Side-chain swaps in a nanobody against a TipAS domain

The target is a TipAS antibiotic-recognition domain-containing protein, possibly just one domain of it. The site is formed by several helices and neighbouring loops, with many aromatic and aliphatic side chains alongside charged ones. The binder is a 124-residue nanobody, and both chains are numbered sequentially rather than by an antibody scheme.

Target sequence: MSTEERQFTPEEEEYIRGCWDRTITKLVELFDGKTATDDPRALDTLAEHHGWIMEYWPIDFDMYIELGRFYVAFPEPYARFEAFRTGLADYVAEIVEAYARERRPQ

Starting nanobody: QVQLVESVGGLVQPGDSLRLSCAASGPTLLINAMAWFRQVPGKEREFVSHISRDGSTKYADSVEGRFTISRDSAKRTVYLQMNTLAPEDTAAYYCAARYLFLRILFGSDEYQSWGQGTLVTVSS

Predicted structure:
């Protein structure tokens, strides 16, 4: 499996941002609804995101978990989650860890 | 965050060679490129070389043909072989790392992790 660095077209960047916006919208809805971080709906949101990212970056389960951990630990991503809702970054971090526990392929 | 540690630099004579290394540790999975920059006090930091995850390389015009960037098989250490050193190569050399998608999704700078720098002095 390789990580690809390439220049995306403006259309590709817009599409990638749109997929990301949809994932964020779902995470905010789950947070606002006080959904448990190990609820299937929360875990399915990460599975859907992993599916979309695979079209541009073929990554396996372990790589996806590291990506999720990176998003909730790196200062800029963390701040962007917090701008949507106070506490959202930590909420998403818990979902990532629940996903790692509950959805690992056998 | 990825931690980047450069090797000790040195004091050398014009025409000498020197090899720098940069070891990456921590969450390295998402590193998409590693690079060397250099800075003379009072001047802007300047690009020297980079190596992408796929192995492709780029060099600043001022060093092309004299410097070579490479990477070990584990891809956690990058090297800068500096040949035919001249006084104008005197600078602090910095290792840097770029993460995939960070600019597109979060609007960050091009290189997000930096080493502390190592001094290379080419005497006259």
């Amino acid at each position: 499996m390789s990580t690809e660095e390439r220049q995306f077209t403006p259309e590709e960047e817009e599409y990638i941002r749109g997929c990301w916006d949809r994932t964020i919208t779902k995470l905010v809805e789950l947070f606002d609804g006080k959904t448990a971080t190990d609820d299937p709906r929360a875990l399915d949101t990460l599975a859907e995101h992993h599916g979309w990212i695979m079209e541009y970056w073929p990554i396996d389960f372990d790589m996806y978990i590291e990506l999720g951990r990176f998003y909730v630990a790196f200062p800029e991503p963390y701040a962007r989650f917090e701008a949507f809702r106070t506490g959202l970054a930590d909420y998403v971090a818990e979902i990532v860890e629940a996903y790692a526990r509950e959805r690992r392929p056998q | 965050q990825v931690q980047l540690v450069e090797s000790v630099g040195g004091l050398v004579q014009p025409g000498d060679s020197l090899r720098l290394s940069c070891a990456a540790s921590g969450p390295t999975l998402l590193i998409n490129a590693m690079a060397w920059f250099r800075q003379v006090p009072g001047k802007e930091r300047e690009f020297v070389s980079h190596i992408s995850r796929d192995g492709s390389t780029k060099y600043a015009d001022s060093v092309e043909g004299r410097f070579t960037i490479s990477r070990d098989s584990a891809k956690r250490t990058v090297y800068l072989q500096m040949n035919t050193l001249a006084p104008e190569d005197t600078a602090a050399y910095y290792c840097a790392a770029r993460y995939l998608f960070l600019r597109i999704l979060f609007g960050s700078d091009e290189y997000q992790s930096w080493g502390q720098g190592t001094l290379v002095t080419v005497s006259s």

At the outset, CDR3 supplies most of the contact, reaching target residues that include Trp20, Trp57, Phe70, Tyr71 and Phe74. Leu30 in CDR1 rests on target Leu67 and Phe70, and Ser52 in CDR2 hydrogen-bonds to target Glu5. All structures and changes in binding here come from computation, not experiment. Every swap is in the nanobody, and each candidate is built on and compared with the best so far, called the working design.

The first candidate, p.Arg98Phe in CDR3, is predicted to diminish binding. Arg98 only grazes target Glu5, and with phenylalanine the nanobody has no reliable placement. Losing a positive charge near that acid may matter, but so faint a contact explains little.

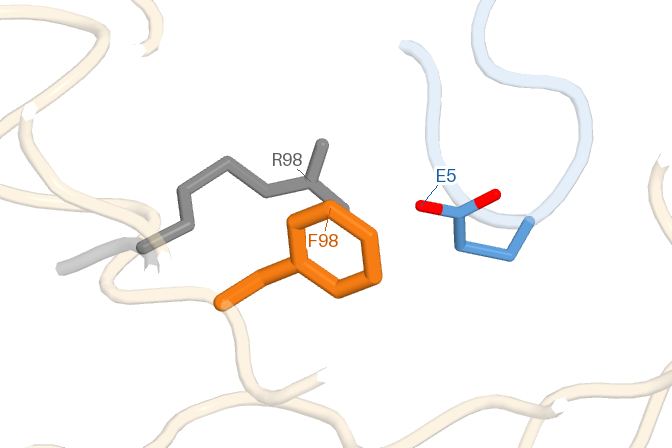
The p.Arg98Phe swap near target Glu5, with the old side chain gray, the new one orange and target residues blue. Each close-up shows one of several predicted models, with close polar atoms joined by dashes; the description keeps to bonds found in a majority of the models.

Together, p.Ser52Arg in CDR2 and p.Phe101Gly in CDR3 are predicted to be advantageous. Ser52's hydrogen bond to target Glu5 gives way to an arginine that lies against Glu5 and bonds to its backbone. Phe101 contacts target Phe8, Ile53 and Trp57, whereas glycine just skims Trp57 and Tyr71. The nanobody shifts: Leu100 gains a backbone hydrogen bond to target Tyr71, Gln112 reaches Phe70 as Leu30 leaves it, and Glu110 nears the like-charged target Glu76. Removing the ring may let the loop settle differently, though neither swap can be credited alone. Both enter the working design.

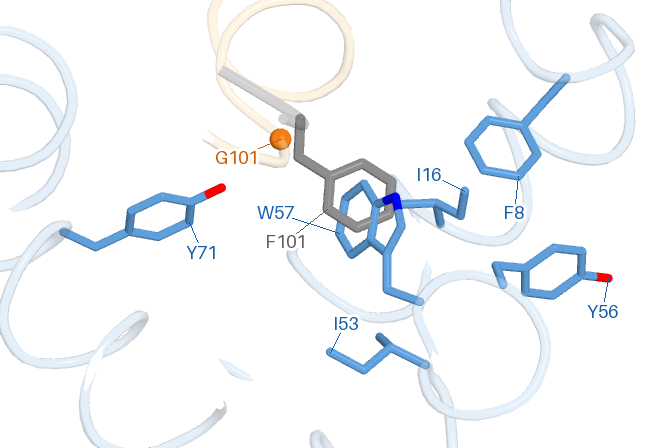
The p.Phe101Gly swap among target Phe8, Ile53, Trp57 and Tyr71.

With p.Leu105Gln in CDR3, binding is predicted to diminish. Leu105 lies against target Arg17, Trp20 and Tyr71, with a backbone hydrogen bond to Arg80. The glutamine version cannot be placed with confidence. In this loop arrangement, the amide may lack partners to repay its burial.

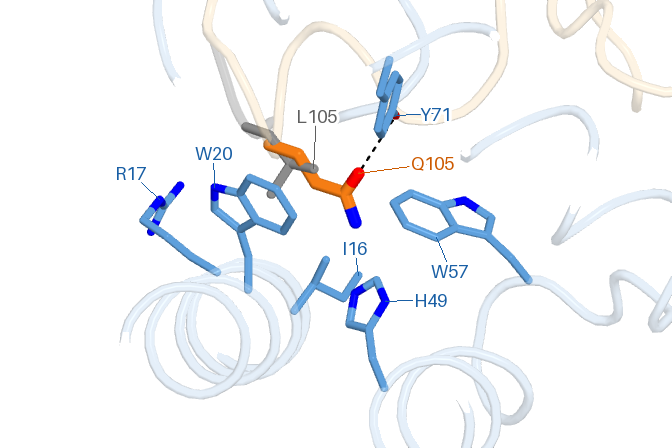
The p.Leu105Gln swap with target Arg17, Trp20, His49 and Tyr71.

The pair p.Leu105Asp and p.Phe106Tyr is predicted to be severely damaging. Both original residues touch target Trp20 and Tyr71, and Phe106 also meets Pro77 and Arg80. No dependable complex emerges. Burying a carboxylate among aromatic rings is probably costly, but the tyrosine hydroxyl may share the blame.

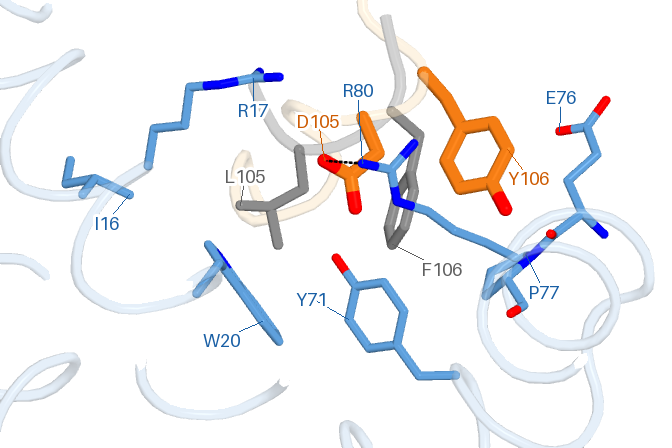
The p.Leu105Asp and p.Phe106Tyr swaps near target Trp20, Tyr71, Pro77 and Arg80.

Next comes p.Leu100Ile in CDR3, predicted to boost binding greatly. Isoleucine keeps leucine's contact with target Trp57 and its backbone hydrogen bond to Tyr71, and adds Ile59 and Leu67. The two side chains are equal in size, so branching closer to the backbone seems simply to fit this hydrophobic patch better. Ile100 joins the working design.

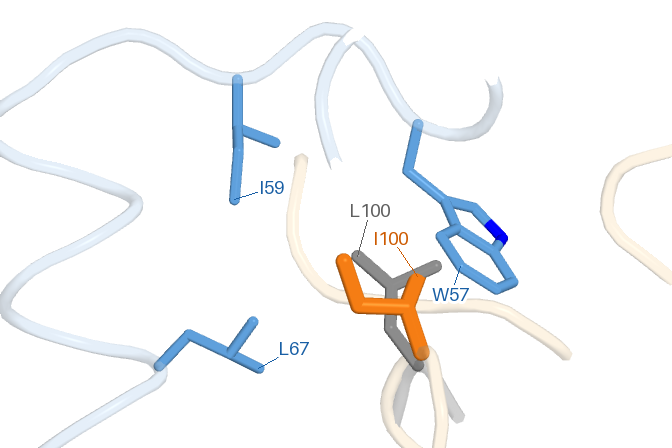
The p.Leu100Ile swap beside target Trp57, Ile59 and Leu67.

Combining p.Asp54Asn in CDR2 with p.Phe106Arg is predicted to diminish binding sharply. Asp54 hardly meets target Gln7, while Phe106 now sits among target Trp20, Tyr71, Pro77, Arg80 and Phe81, its backbone bonded to Arg80. The candidate's position is unresolved. A positive charge in that largely nonpolar pocket, next to another arginine, is the likelier cause, though it is not isolated.

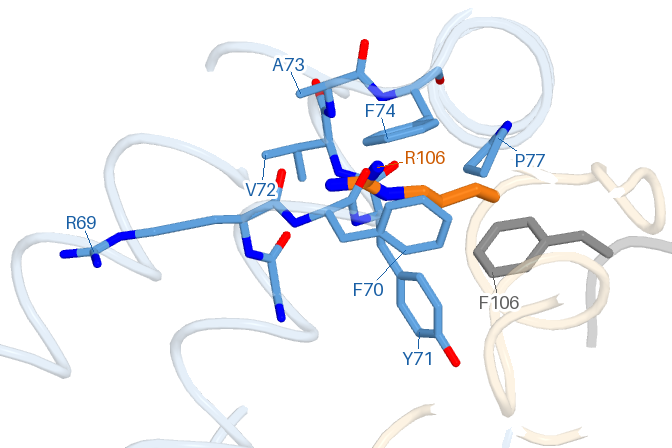
The p.Phe106Arg variant laid onto the earlier design's pose, with target Phe70, Tyr71, Phe74 and Pro77.

For p.Leu102Phe with p.Phe106Tyr, both in CDR3, the predicted damage is large. Leu102 contacts target Phe70, Tyr71 and Pro77; phenylalanine keeps only Pro77 of these and adds Phe74. Tyr106 retains Pro77 and Arg80 but loses Trp20, Tyr71, Phe81 and the backbone hydrogen bond. Nanobody Leu30 and Tyr99 gain contacts, but Ile100 loses target Ile59, and Leu105 loses Trp52 and a backbone bond to Trp20. The larger side chains appear to keep the loop from seating fully.

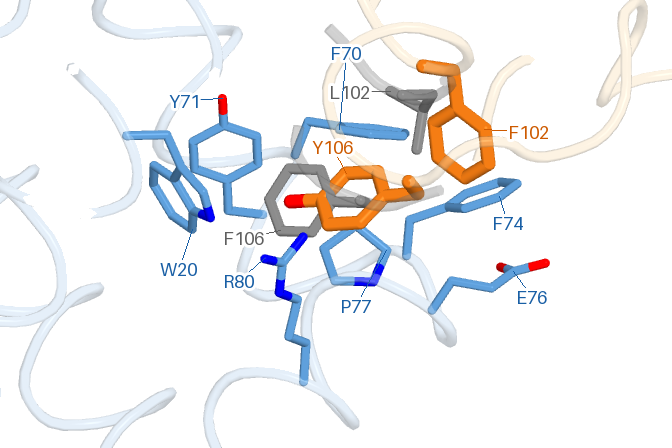
The p.Leu102Phe and p.Phe106Tyr swaps with target Trp20, Phe70, Tyr71, Phe74 and Pro77.

A candidate carrying p.Leu30Val in CDR1 and p.Asp54Tyr is predicted to bind far more weakly. Leu30 by now spans target Ile59, Met63, Glu66 and Leu67, while Asp54 is marginal, near Gln7. The modelled complex is too uncertain to read. Valine may fall short of the patch, or tyrosine may crowd the edge of the site.

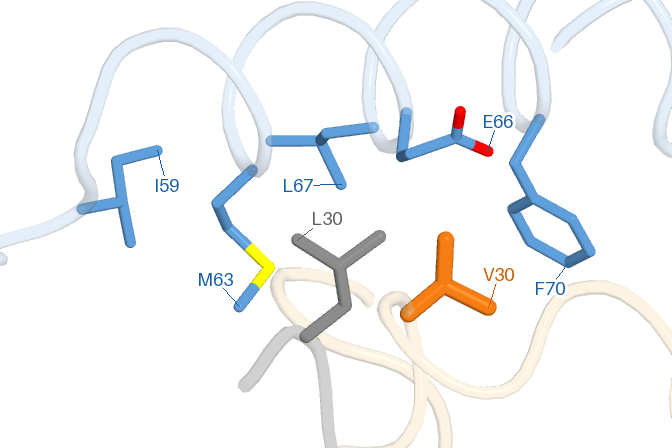
The p.Leu30Val swap near target Ile59, Met63, Glu66 and Leu67.

On its own, p.Ile104Met in CDR3 is predicted to be highly damaging. Ile104 nestles against target Glu13, Ile16 and Trp57, and methionine yields no trustworthy binding geometry. Since both are hydrophobic, isoleucine's compact, branched shape is probably what counts.

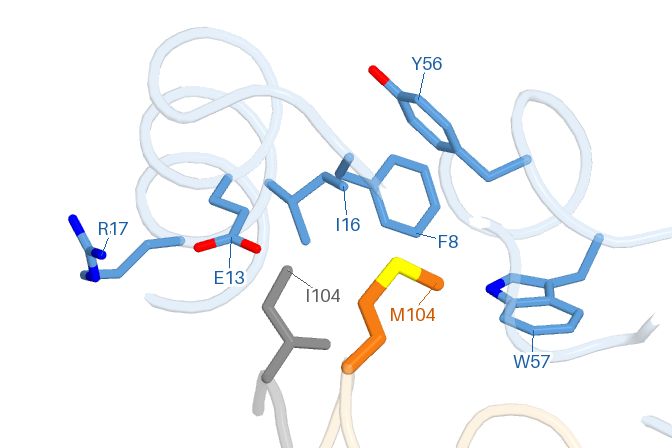
The p.Ile104Met swap with target Glu13, Ile16 and Trp57.

Pairing p.Leu30Phe with p.Phe106Ile is predicted to diminish binding greatly. The swaps disturb both the CDR1 patch around target Ile59 and Leu67 and the pocket between target Trp20 and Phe81, and no clear arrangement results. A ring may be too bulky for the first, or isoleucine too small for the second.

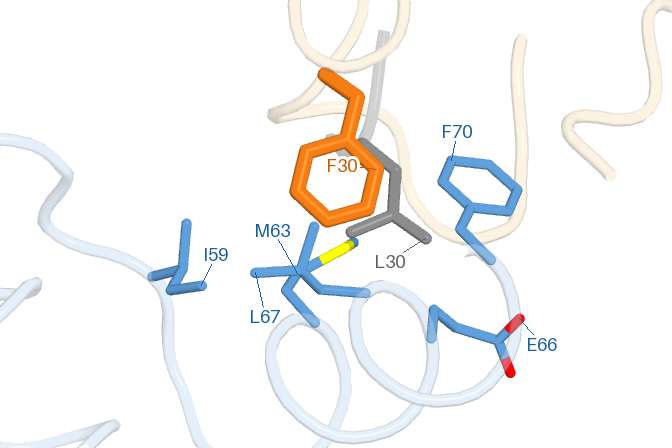
The p.Leu30Phe swap beside target Ile59, Met63, Leu67 and Phe70.

The CDR3 swaps p.Tyr99Trp and p.Gly101Tyr bring a steep predicted loss of binding. Tyr99 leans on target Phe70, and Gly101 passes lightly by Trp57 and Tyr71. The candidate finds no convincing fit. The shifted loop may have no room for a ring at 101, although the tryptophan could also contribute.

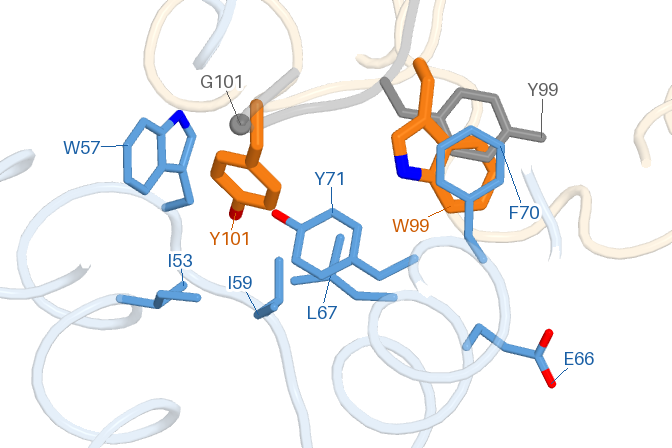
The p.Tyr99Trp and p.Gly101Tyr swaps among target Trp57, Leu67, Phe70 and Tyr71.

Making p.Tyr99Ala and p.Leu105Ala together is predicted to be very damaging. The swaps remove the ring that meets target Phe70 and the leucine that touches target Trp20, Trp52 and Tyr71. The nanobody's placement becomes doubtful, plausibly because methyl groups cannot cover those aromatic surfaces.

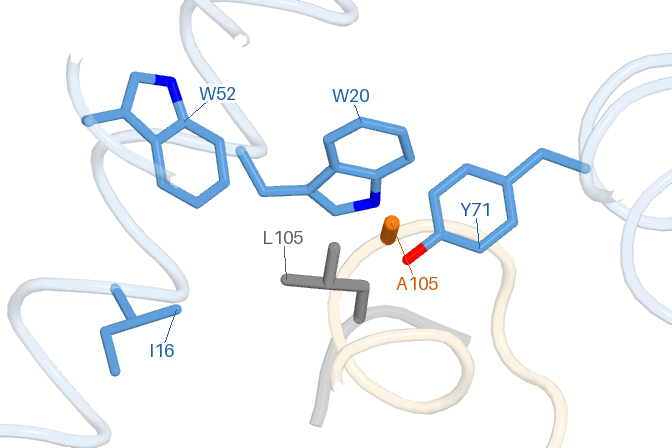
The p.Leu105Ala variant laid onto the earlier design's pose, with target Ile16, Trp20, Trp52 and Tyr71.

The combination of p.Ala33Ile in CDR1 and p.Leu105Gln is predicted to boost binding. Position 33 has no consistent target contact before or after. Gln105 preserves leucine's contacts with target Trp20, Trp52 and Tyr71 and the backbone bond to Trp20, and adds hydrogen bonds to His49 and Tyr71. Nanobody Ile104 loses target Trp57. The same glutamine was unfavorable earlier, without Ile100 or Ile33, so either may help position its amide; Ile33 may also contribute indirectly in its own right. Both swaps pass into the working design.

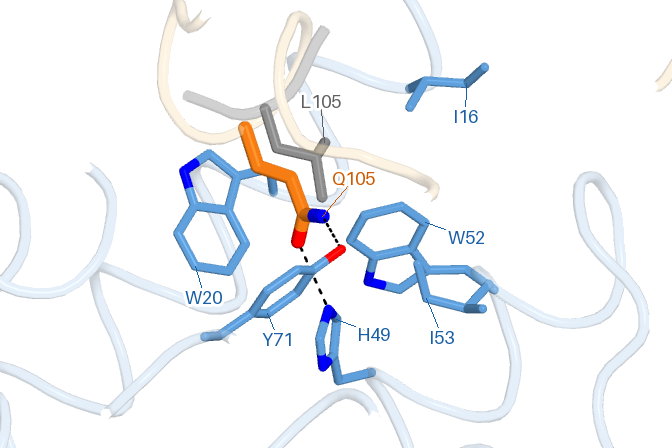
The p.Leu105Gln swap with target Trp20, His49, Trp52 and Tyr71.

Tried alone, p.Tyr99Trp is predicted to be damaging. Tryptophan keeps tyrosine's contact with target Phe70 and adds Leu67, but nanobody Asn32 loses its hydrogen bond to target Trp57. The bigger ring may nudge CDR1, costing more than the added surface returns.

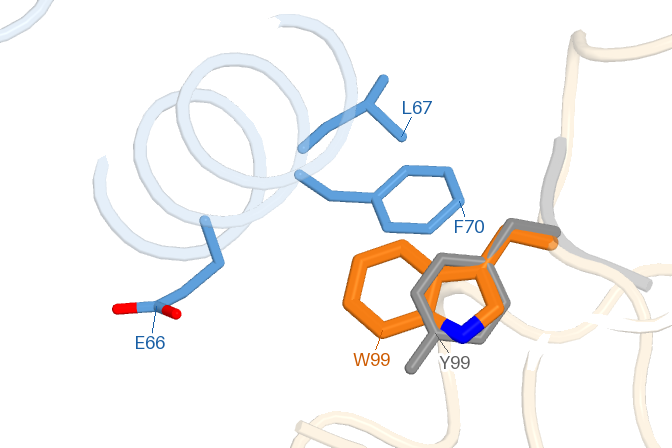
The p.Tyr99Trp swap near target Glu66, Leu67 and Phe70.

When p.Tyr99Trp is accompanied by p.Ile104Met, predicted binding falls a long way. Trp99 stays on target Phe70. Ile104 touches target Ile16 and Arg17, whereas methionine reaches Phe8, Glu13, Ile16 and Trp57. Hydrogen bonds from nanobody Asn32 to target Trp57 and from Arg53 to the Pro58 backbone disappear, as does Glu110's contact with target Glu76. The loss exceeds that for tryptophan alone, suggesting again that methionine fits poorly despite its longer reach.

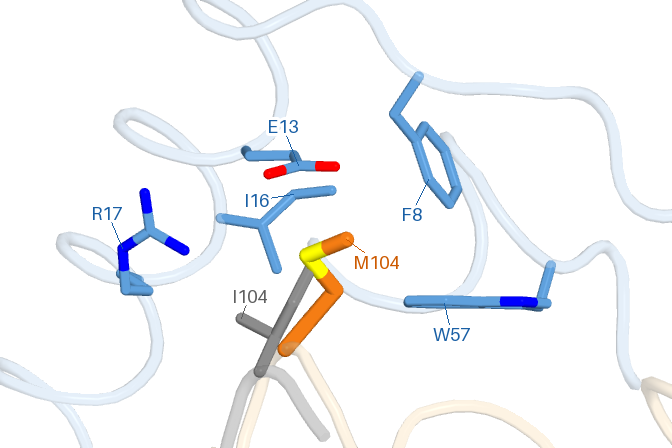
The p.Ile104Met swap among target Phe8, Glu13, Ile16, Arg17 and Trp57.

The swaps p.Leu30Pro and p.Phe106Met are predicted to diminish binding substantially. Proline keeps target Glu66 and Leu67 but gives up Ile59 and Met63, while Met106 preserves all of phenylalanine's partners. Nanobody Pro27 leaves target Met63, and Asn32 loses its bond to Trp57. Elsewhere, Arg52 gains a hydrogen bond to target Gln7 and Glu110 moves away from Glu76, but Arg103 nears the like-charged target Arg6. The lost contacts point toward a disturbed CDR1, without clearing the methionine.

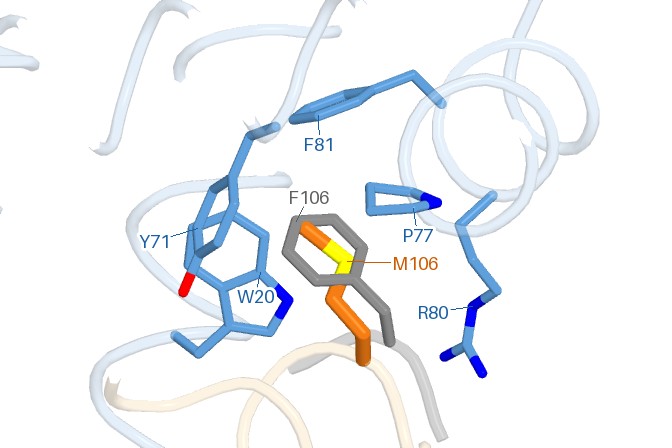
The p.Phe106Met swap with target Trp20, Tyr71, Pro77, Arg80 and Phe81.

Putting p.Tyr99Trp together with p.Arg103Lys in CDR3 is predicted to be strongly damaging. Tyr99 meets target Phe70, Arg103 has no lasting target contact, and the candidate lacks a well-defined position. Tryptophan alone costs less, so lysine seems to add harm that the contacts do not explain.

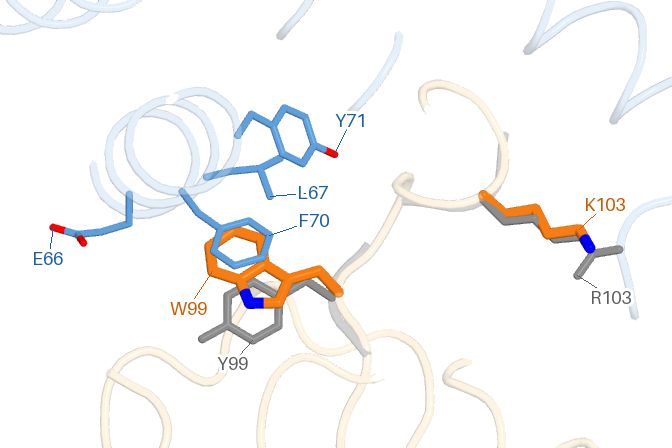
The p.Tyr99Trp and p.Arg103Lys variant laid onto the earlier design's pose, with target Glu66, Leu67, Phe70 and Tyr71.

The best design overall carries p.Ala33Ile, p.Ser52Arg, p.Leu100Ile, p.Phe101Gly and p.Leu105Gln. It is predicted to bind far better than the starting nanobody, with moderate confidence in the modelled interface.

Final nanobody: QVQLVESVGGLVQPGDSLRLSCAASGPTLLINIMAWFRQVPGKEREFVSHIRRDGSTKYADSVEGRFTISRDSAKRTVYLQMNTLAPEDTAAYYCAARYIGLRIQFGSDEYQSWGQGTLVTVSS

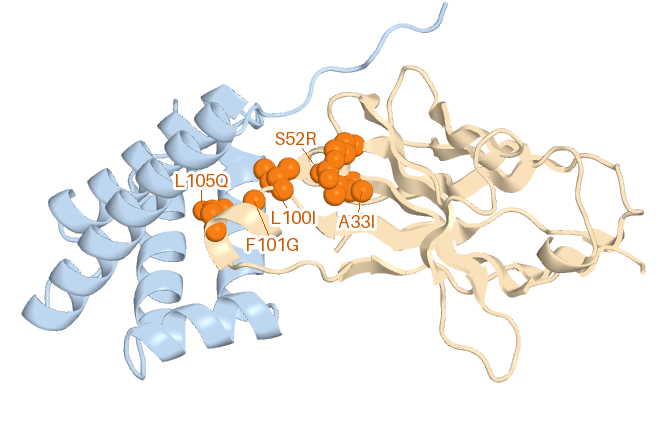
The whole final complex, with the target pale blue, the nanobody pale orange and side chains that differ from the start as orange spheres.

Against this target, the predictions favor a closely fitted, largely hydrophobic CDR3. The clearest preferences, each tested alone, are isoleucine at 100 against target Trp57, Ile59 and Leu67, isoleucine over methionine at 104 by target Ile16, and tyrosine over tryptophan at 99 on target Phe70. Position 105 favors a medium-length side chain against target Trp20, Trp52 and Tyr71, with glutamine preferred only in the design that has Ile100 and Ile33, where it bonds to His49 and Tyr71.

On the weaker evidence of paired swaps, the predictions favor Phe106 in the pocket between target Trp20 and Phe81, Leu102 against target Phe70, Tyr71 and Pro77, Leu30 on the patch around target Met63, and Gly101 together with Arg52. They argue against charge at 105 or 106, larger rings in CDR3, and changes that cost Asn32 its hydrogen bond to target Trp57. They also counsel caution in replacing Arg98 or Arg103, even though neither shows much lasting contact with the target.